The target was FliW, a bacterial flagellar assembly factor: MKFVNQLIGEIEVSNEKVIDFPHGIIGFENHKKFAIVNNTNYKPFCWLISLDQNDFAIPVVNPFLLIREYHKQFPRELMEELKENESNYEVLCVVNPKGSNGSVTLNLKGPILIDYIKQEGRQIILTAEILSVSYPLN

The starting design was a helical minibinder of 89 residues: DDSFFDFLKVFKGMPKEFVKVMVKYMFEEIEEKYEKYKGDKELKKEYKKVKELYKKFMNTNDKKEKELLVKLLKLMYKLLKKLEEKDKQ

Computed backbone of the complex, before any changes:
Amino acid sequence: MKFVNQLIGEIEVSNEKVIDFPHGIIGFENHKKFAIVNNTNYKPFCWLISLDQNDFAIPVVNPFLLIREYHKQFPRELMEELKENESNYEVLCVVNPKGSNGSVTLNLKGPILIDYIKQEGRQIILTAEILSVSYPLN
Amino acid sequence: DDSFFDFLKVFKGMPKEFVKVMVKYMFEEIEEKYEKYKGDKELKKEYKKVKELYKKFMNTNDKKEKELLVKLLKLMYKLLKKLEEKDKQ
């Protein structure tokens, strides 16, 4: 189906690319349905595009490509499941592109887990105190 | 993989510093993958083109910035895809 987003224009969204967030994303709770636009041309970044409102899209990134040893901050059982089923899951972190003083930051404390089999996403909150909600990328 | 929607519109609507961050990490991934193939003369030519344009884009503040960005993204995409194909061998 075709969807028009004010930020990125017209996109074609197939049903298998629609991801439900039953519990939302902290800070963006009004958005429960997203299309994942994973353009491998521009790794490591992709976009969660809201299907609930046409004026919202979030840049996200695979944090394992940017932050060495980030996997160690996850519960061991979860990381084992993710590794055993790599094609079924994706871990993404929200980027804040408009931080103060031109900063660009990454939320390492609240990663998003995408389950492509269930077509559901959920935010998980990691407990390590060294993790930042505003980790600088620049 | 054929959802090359107008990703360029998103770049044009994003803060310049974010665009520079994205370009930086894309180029760093290319550098990392290219390290294994320094002996490949054709890849070396492509890498040098990308690196030259990358430096120009990252150091420019003029009005041609958007044109440079488009050229750079296309070249980085092509090179990254070739590097990924070589990694599969």
């Amino acid at each position: 189906m075709k969807f028009v987003n004010q930020l990125i224009g017209e996109i074609e969204v197939s049903n298998e690319k629609v991801i439900d967030f039953p519990h939302g994303i902290i800070g963006f709770e009004n958005h429960k349905k997203f299309a994942i636009v994973n353009n491998t041309n521009y790794k490591p970044f992709c976009w969660l595009i809201s299907l609930d409102q046409n004026d919202f899209a979030i840049p996200v990134v695979n944090p394992f490509l940017l932050i060495r040893e980030y996997h160690k901050q996850f519960p061991r059982e979860l990381m084992e499941e993710l590794k055993e089923n790599e094609s079924n899951y994706e871990v993404l972190c929200v980027v804040n592109p408009k931080g103060s003083n031109g900063s660009v930051t990454l939320n390492l404390k609240g990663p998003i887990l995408i389950d492509y089999i269930k077509q559901e996403g959920r935010q998980i909150i990691l407990t390590a105190e060294i993790l930042s909600v505003s980790y600088p990328l620049n | 993989d054929d959802s090359f929607f107008d990703f360029l519109k998103v770049f044009k609507g994003m803060p310049k510093e974010f665009v520079k961050v994205m370009v930086k990490y894309m180029f760093e991934e290319i550098e990392e993958k290219y390290e294994k193939y320094k002996g490949d003369k054709e890849l070396k030519k492509e890498y040098k083109k990308v690196k030259e344009l990358y430096k120009k884009f990252m150091n420019t503040n003029d009005k041609k910035e958007k044109e440079l960005l488009v050229k750079l993204l296309k070249l980085m995409y092509k090179l990254l895809k070739k590097l990924e194909e070589k990694d599969k061998q």

The site on FliW took in a loop from N39 to F45, the strand residues W47, P59 and V95, and loop residues around P97 and V104. Every structure and binding effect here is a prediction and may be mistaken. Each mutant was compared with the reference, the best binder up to that point.

## Mutant 1

We began with F7→W in the binder's first helix and E17→H in its second. The starting design had no reliable placement on FliW, so neither old residue had known partners. The mutant came out behind in the prediction. It was not reliably placed either, leaving no contacts to explain why.

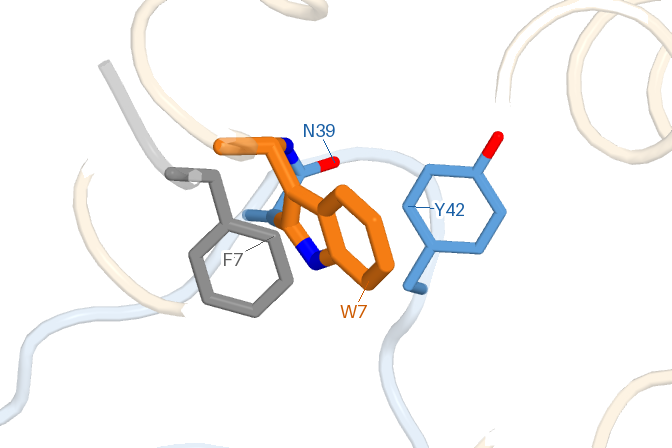
F7→W near target N39 and Y42, with the old binder laid onto the new pose; old side chains are gray, new ones orange and target residues blue. Dashes in these pictures mark polar contacts in a single prediction; the text goes by what most predictions agree on, which may be fewer bonds.

## Mutant 2

Again from the unplaced starting design came F4→L in helix 1 and L80→K in helix 4. This pair was far more likely to bind, by the model, and became the reference. The binder now settled on FliW. L4 found no lasting partner, while K80 hydrogen-bonded to the backbone of target T40. Lysine can donate that bond and leucine's side chain cannot, a plausible explanation, although the substitutions were not separated.

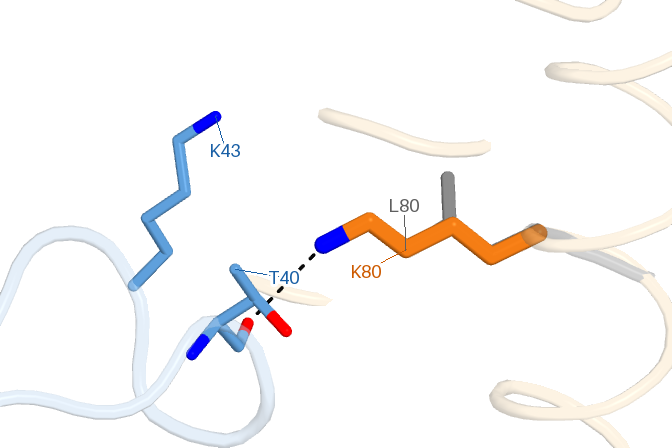
L80→K near target T40 and K43, with the old binder laid onto the new pose.

## Mutant 3

Next came F7→D and K24→E. F7 had rested against target N41 and Y42, while K24, in helix 2, had no regular partner. The pair was predicted to be harmful. D7 hydrogen-bonded to target N39 and still met Y42, but binder Y25 left target P44, and binder E29 lost its salt bridge to target K43. The new bond perhaps could not repay those losses.

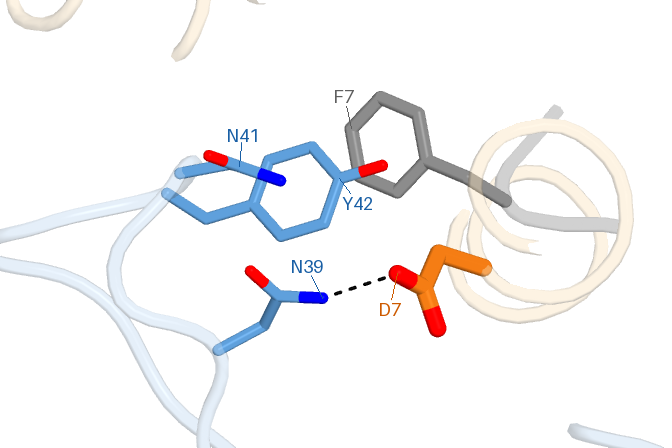
F7→D beside target N39, N41 and Y42.

## Mutant 4

This mutant combined K9→F with F18→E. K9, in helix 1, had no persistent contact, and F18, in helix 2, lay against target F45, W47, P59, V95, P97 and V104. The prediction put it far behind, with no reliable placement. A charge on that nonpolar patch was the likely cause, though this pair alone could not establish it.

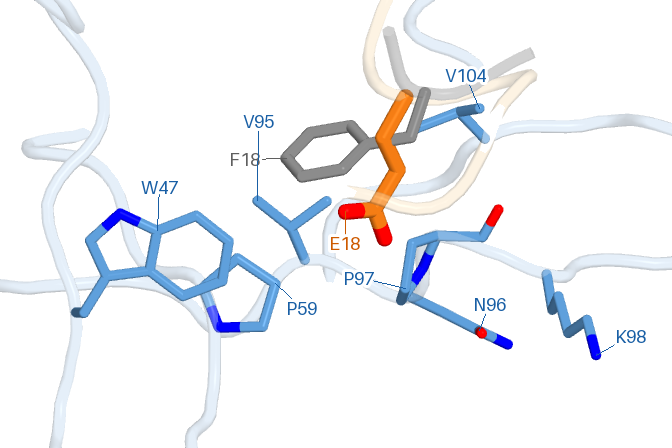
F18→E laid onto the earlier pose, among target residues including W47, P59, V95, P97 and V104.

## Mutant 5

D6→R replaced a helix 1 residue without a steady partner, and M14→Q replaced a loop residue lying against target W47. Together they were predicted to be helpful, giving a new reference. R6 only grazed target Y42, and Q14 only grazed W47. Binder M22 reached W47 as binder F18 left it. These small shifts did not explain the gain or assign it to either substitution.

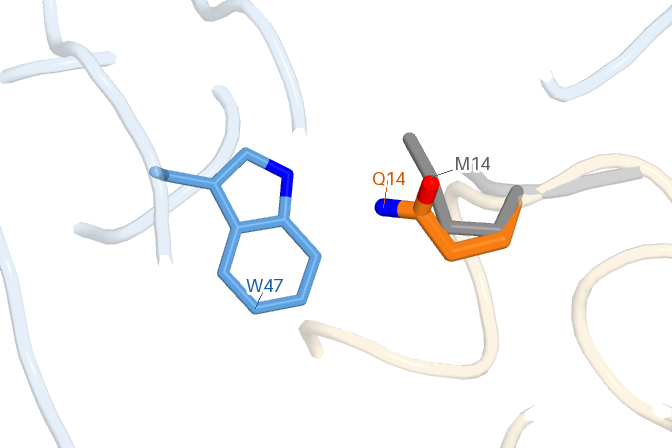
M14→Q beside target W47.

## Mutant 6

K9→F returned, now with E29→N. K9 had brushed target Q6, and E29, in helix 2, had formed the salt bridge with target K43. The mutant came out level in the prediction, so the reference stayed. F9 lay against target I8 and G9, N29 met K43 without the charge pairing, and binder R6 gained a salt bridge to target E10. Gains and losses may have balanced.

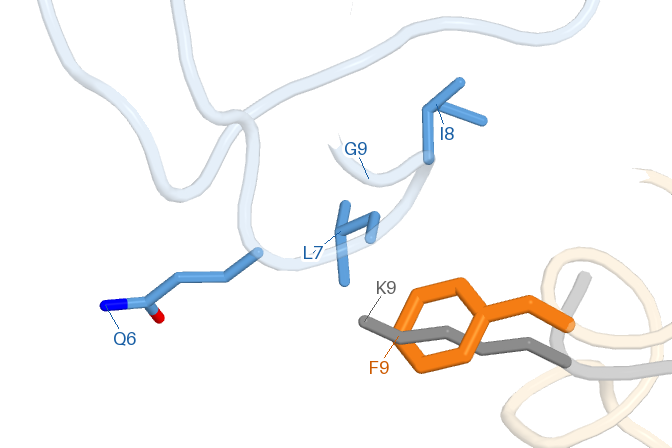
K9→F beside target Q6, L7, I8 and G9.

## Mutant 7

Q14→I changed only the loop residue that grazed target W47. By the model, binding became much less likely. I14 did pack against W47, but binder M22 lost that contact and the E29 salt bridge disappeared. Isoleucine branches close to the backbone, which may have suited this loop poorly.

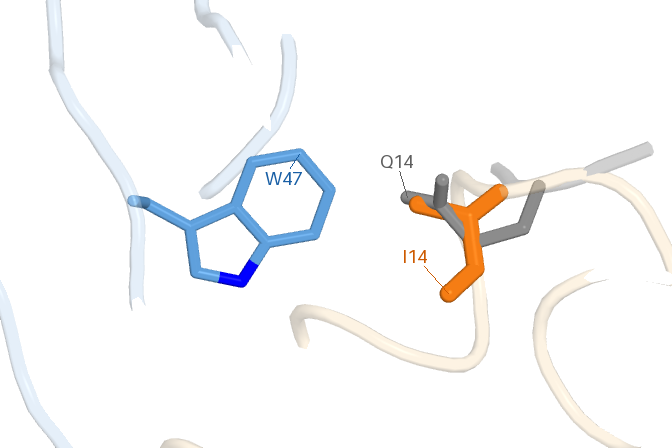
Q14→I beside target W47.

## Mutant 8

F18→E was then made alone, replacing the ring that covered target F45, P59, V95, P97 and V104. It was predicted to be very harmful, and the binder again lost its placement. This substitution was therefore sufficient, probably because it removed a hydrophobic anchor and left a carboxylate with poor partners.

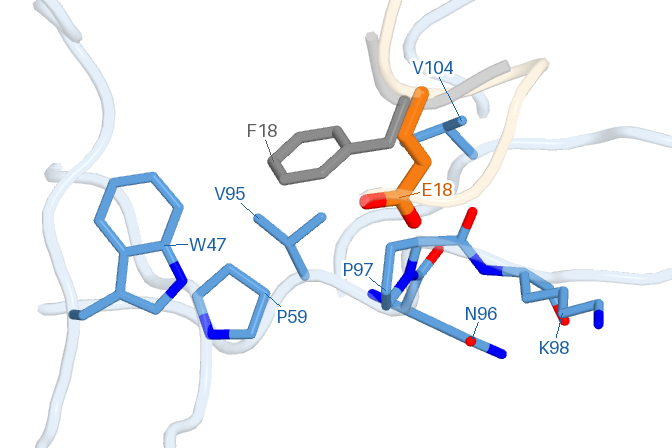
F18→E laid onto the earlier pose, near target residues including P59, V95, P97 and V104.

## Mutant 9

Y77→L altered a helix 4 residue resting on target N41. The model found it harmless, with no gain to carry forward. L77 kept the contact, and binder K80 added a hydrogen bond to N41. An aromatic ring seemed unnecessary here.

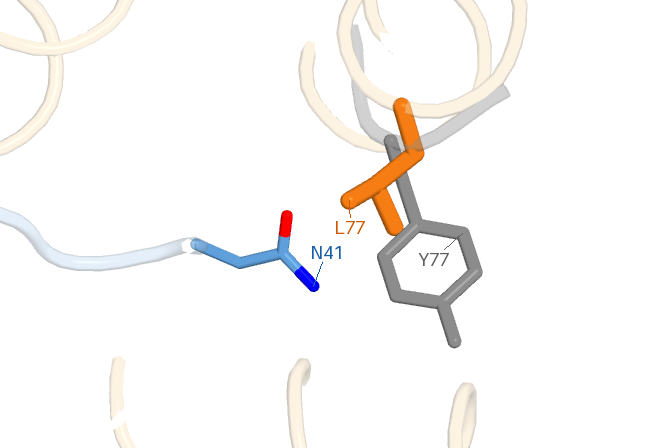
Y77→L beside target N41.

## Mutant 10

Q14→T revisited the loop's light contact with target W47. This mutant fell behind in the prediction. T14 just reached target L7 and W47, so the contacts offered little explanation. Threonine does share isoleucine's branching, suggesting that shape mattered here.

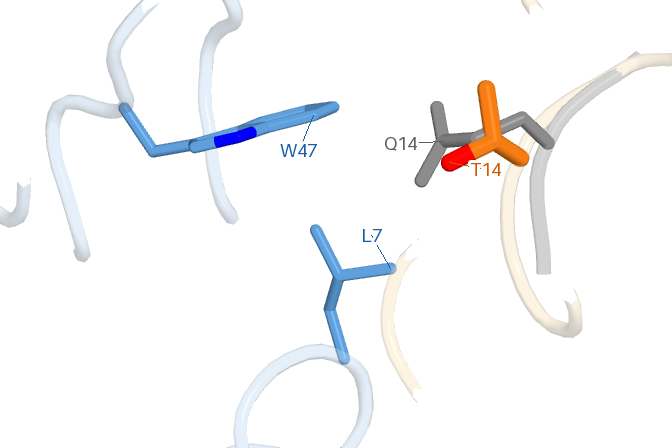
Q14→T near target L7 and W47.

## Mutant 11

F7→I replaced the ring that lay against target N41 and Y42. The mutant was more likely to bind, by the model, and became the reference. I7 kept only N41, but binder F18 regained target W47, binder M26 reached N41, and binder K80 hydrogen-bonded to N41. A smaller, still nonpolar side chain may have let its neighbors settle closer.

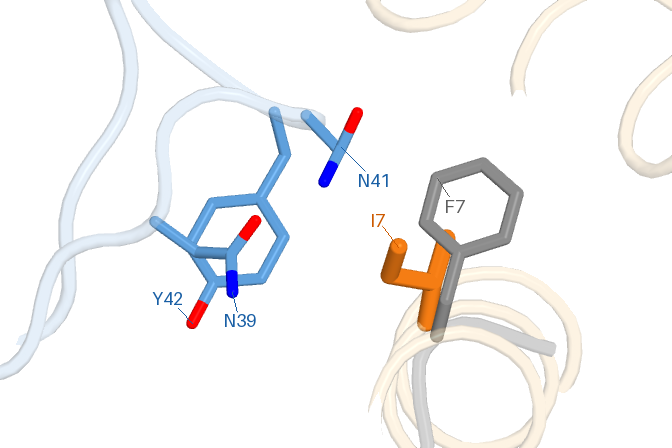
F7→I near target N39, N41 and Y42.

## Mutant 12

M26→Y changed the helix 2 residue now touching target N41. The prediction scarcely moved, and M26 was kept. Y26 packed against N41 and hydrogen-bonded to it, but binder K80 lost its own bond there and binder M22 left target Y42. One bond had apparently been traded for another.

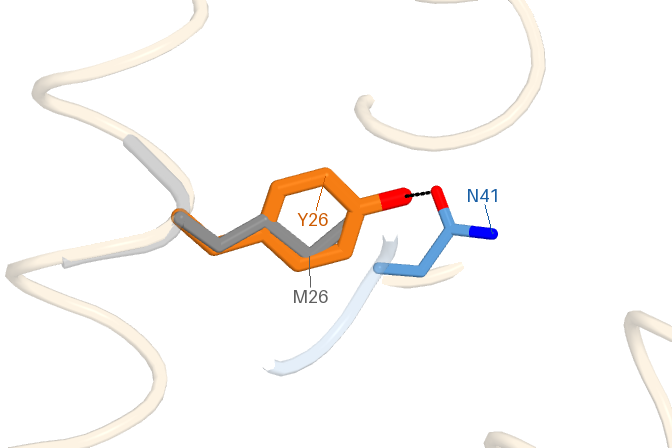
M26→Y beside target N41.

## Mutant 13

F57→Y lay in helix 3, where the phenylalanine had no regular contact with FliW. It was predicted to be harmless and was not adopted. Y57 also stayed clear of the target, presumably leaving its added hydroxyl nothing to contribute.

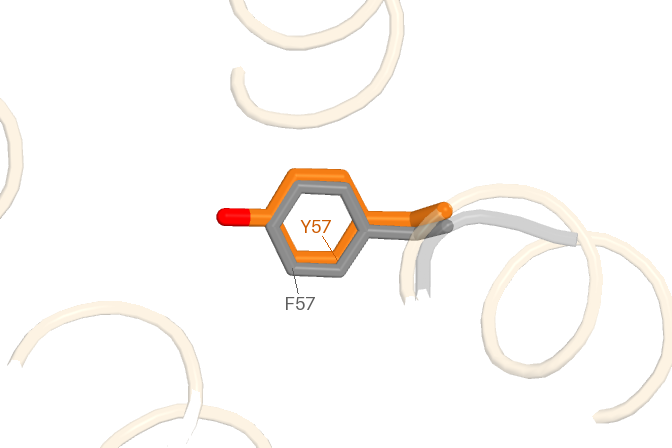
F57→Y, with no target residue close enough to draw.

## Mutant 14

G13→N and E17→S came together. G13, at the end of helix 1, had skimmed target L7, and E17 had rested on target G102. Binding was about as likely as before, by the model, so the reference stood. N13 hydrogen-bonded to the backbone of L7, and S17 to that of G102. Such bonds may gain little when they merely replace bonds to water.

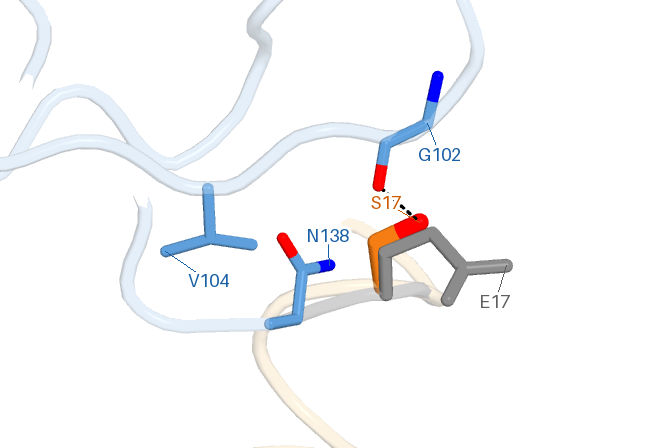
E17→S near target G102, V104 and N138.

## Mutant 15

M26→Y and E29→N were now combined, replacing partners of target N41 and K43, respectively. The pair came out even with the reference in the prediction and was set aside. Y26 again hydrogen-bonded to N41, N29 hardly reached K43, and binder K80 exchanged its earlier bonds for a different one to target T40. The salt bridge again appeared dispensable.

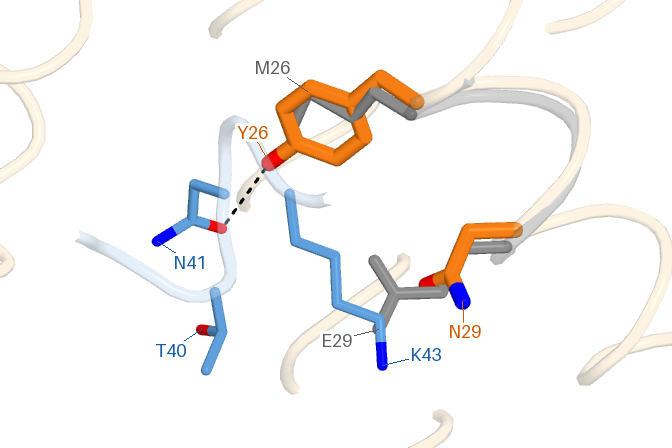
M26→Y and E29→N near target T40, N41 and K43.

## Mutant 16

Q14→G and M26→A shortened two side chains, which in this reference lay against target W47 and N41, respectively. The model made binding far less likely and could no longer place the binder reliably. Lost packing or a floppier loop could have been responsible, but neither substitution was tested alone.

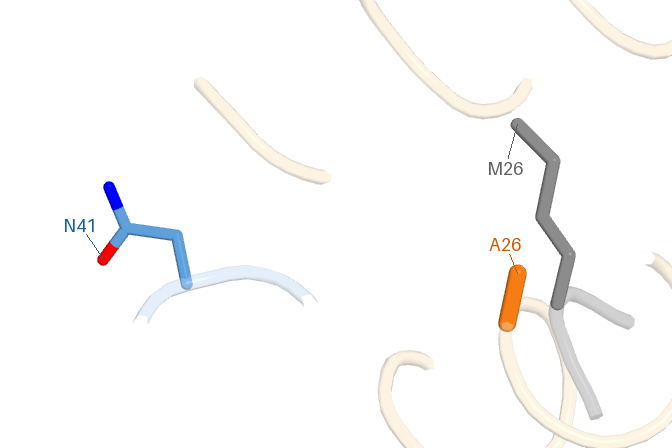
M26→A near target N41.

## Mutant 17

E17→A was paired with K80→I. E17 had touched target G102, and K80 had hydrogen-bonded to target N41 and the backbone of T40. The mutant came out far behind in the prediction. A17 kept its contact, whereas I80 only brushed T40 and N41. Since serine had been tolerated at binder position 17, the lost lysine bonds were the likelier cause, though this remained an inference.

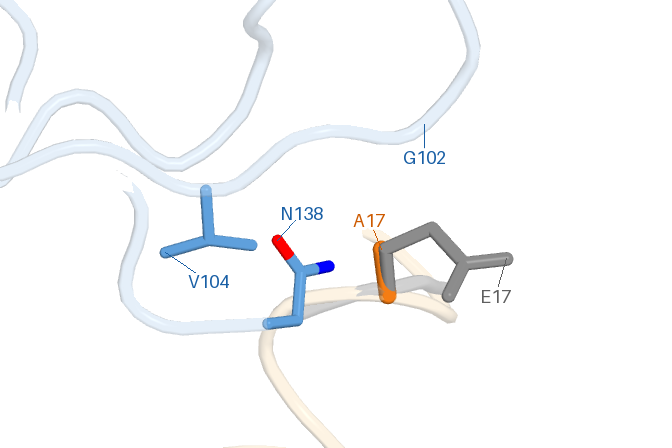
E17→A near target G102, V104 and N138.

## Mutant 18

F11→R replaced a helix 1 ring packed against target Y42. The predicted harm was large. R11 found no stable partner and the binder shifted, with its I7, V10 and V21 leaving target N41, Y42 and F45, respectively. The aromatic contact had probably helped hold helix 1 in position.

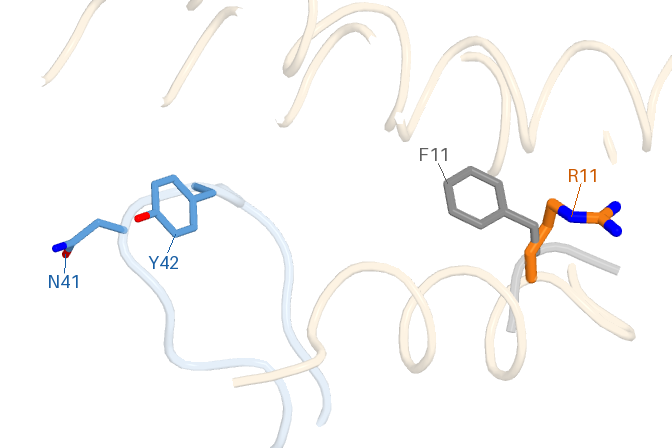
F11→R near target N41 and Y42.

## What FliW favored

The best design was mutant 11, carrying F4→L, D6→R, F7→I, M14→Q and L80→K. It came out far ahead of the start in the prediction, with a confidently modelled interface.

Its sequence was: DDSLFRILKVFKGQPKEFVKVMVKYMFEEIEEKYEKYKGDKELKKEYKKVKELYKKFMNTNDKKEKELLVKLLKLMYKLKKKLEEKDKQ

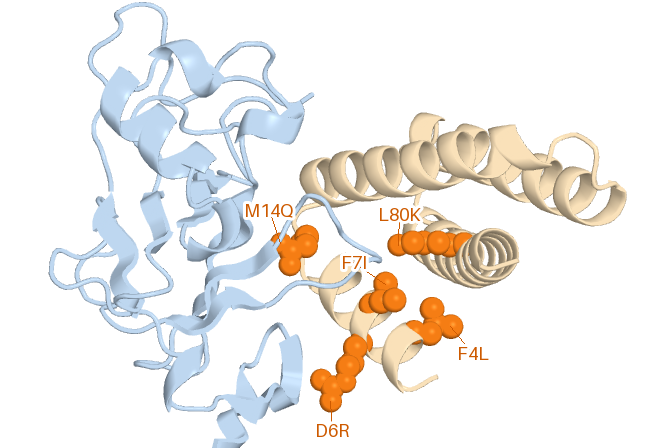
The final complex, with the target pale blue, the binder pale orange and side chains that differ from the start as orange spheres.

The predictions favored a hydrophobic core, with binder F18 on the patch around target F45, W47, P59 and V95, and binder F11 on target Y42. Binder V10, V21, M22 and Y25 extended that surface, although they were never varied. At the target's T40 and N41, the model preferred a compact nonpolar residue at binder position 7 and, on the evidence of paired substitutions, a hydrogen-bonding lysine at 80. Beside target W47, glutamine at binder position 14 fared better than isoleucine or threonine.

Binder positions 9, 13, 17, 26, 29, 57 and 77 accepted some substitutions without predicted gain, even where new hydrogen bonds formed. The things to avoid, by the model, were a charge in place of F11 or F18, branching near the backbone at 14, and stripping the side chains from 14 and 26 together.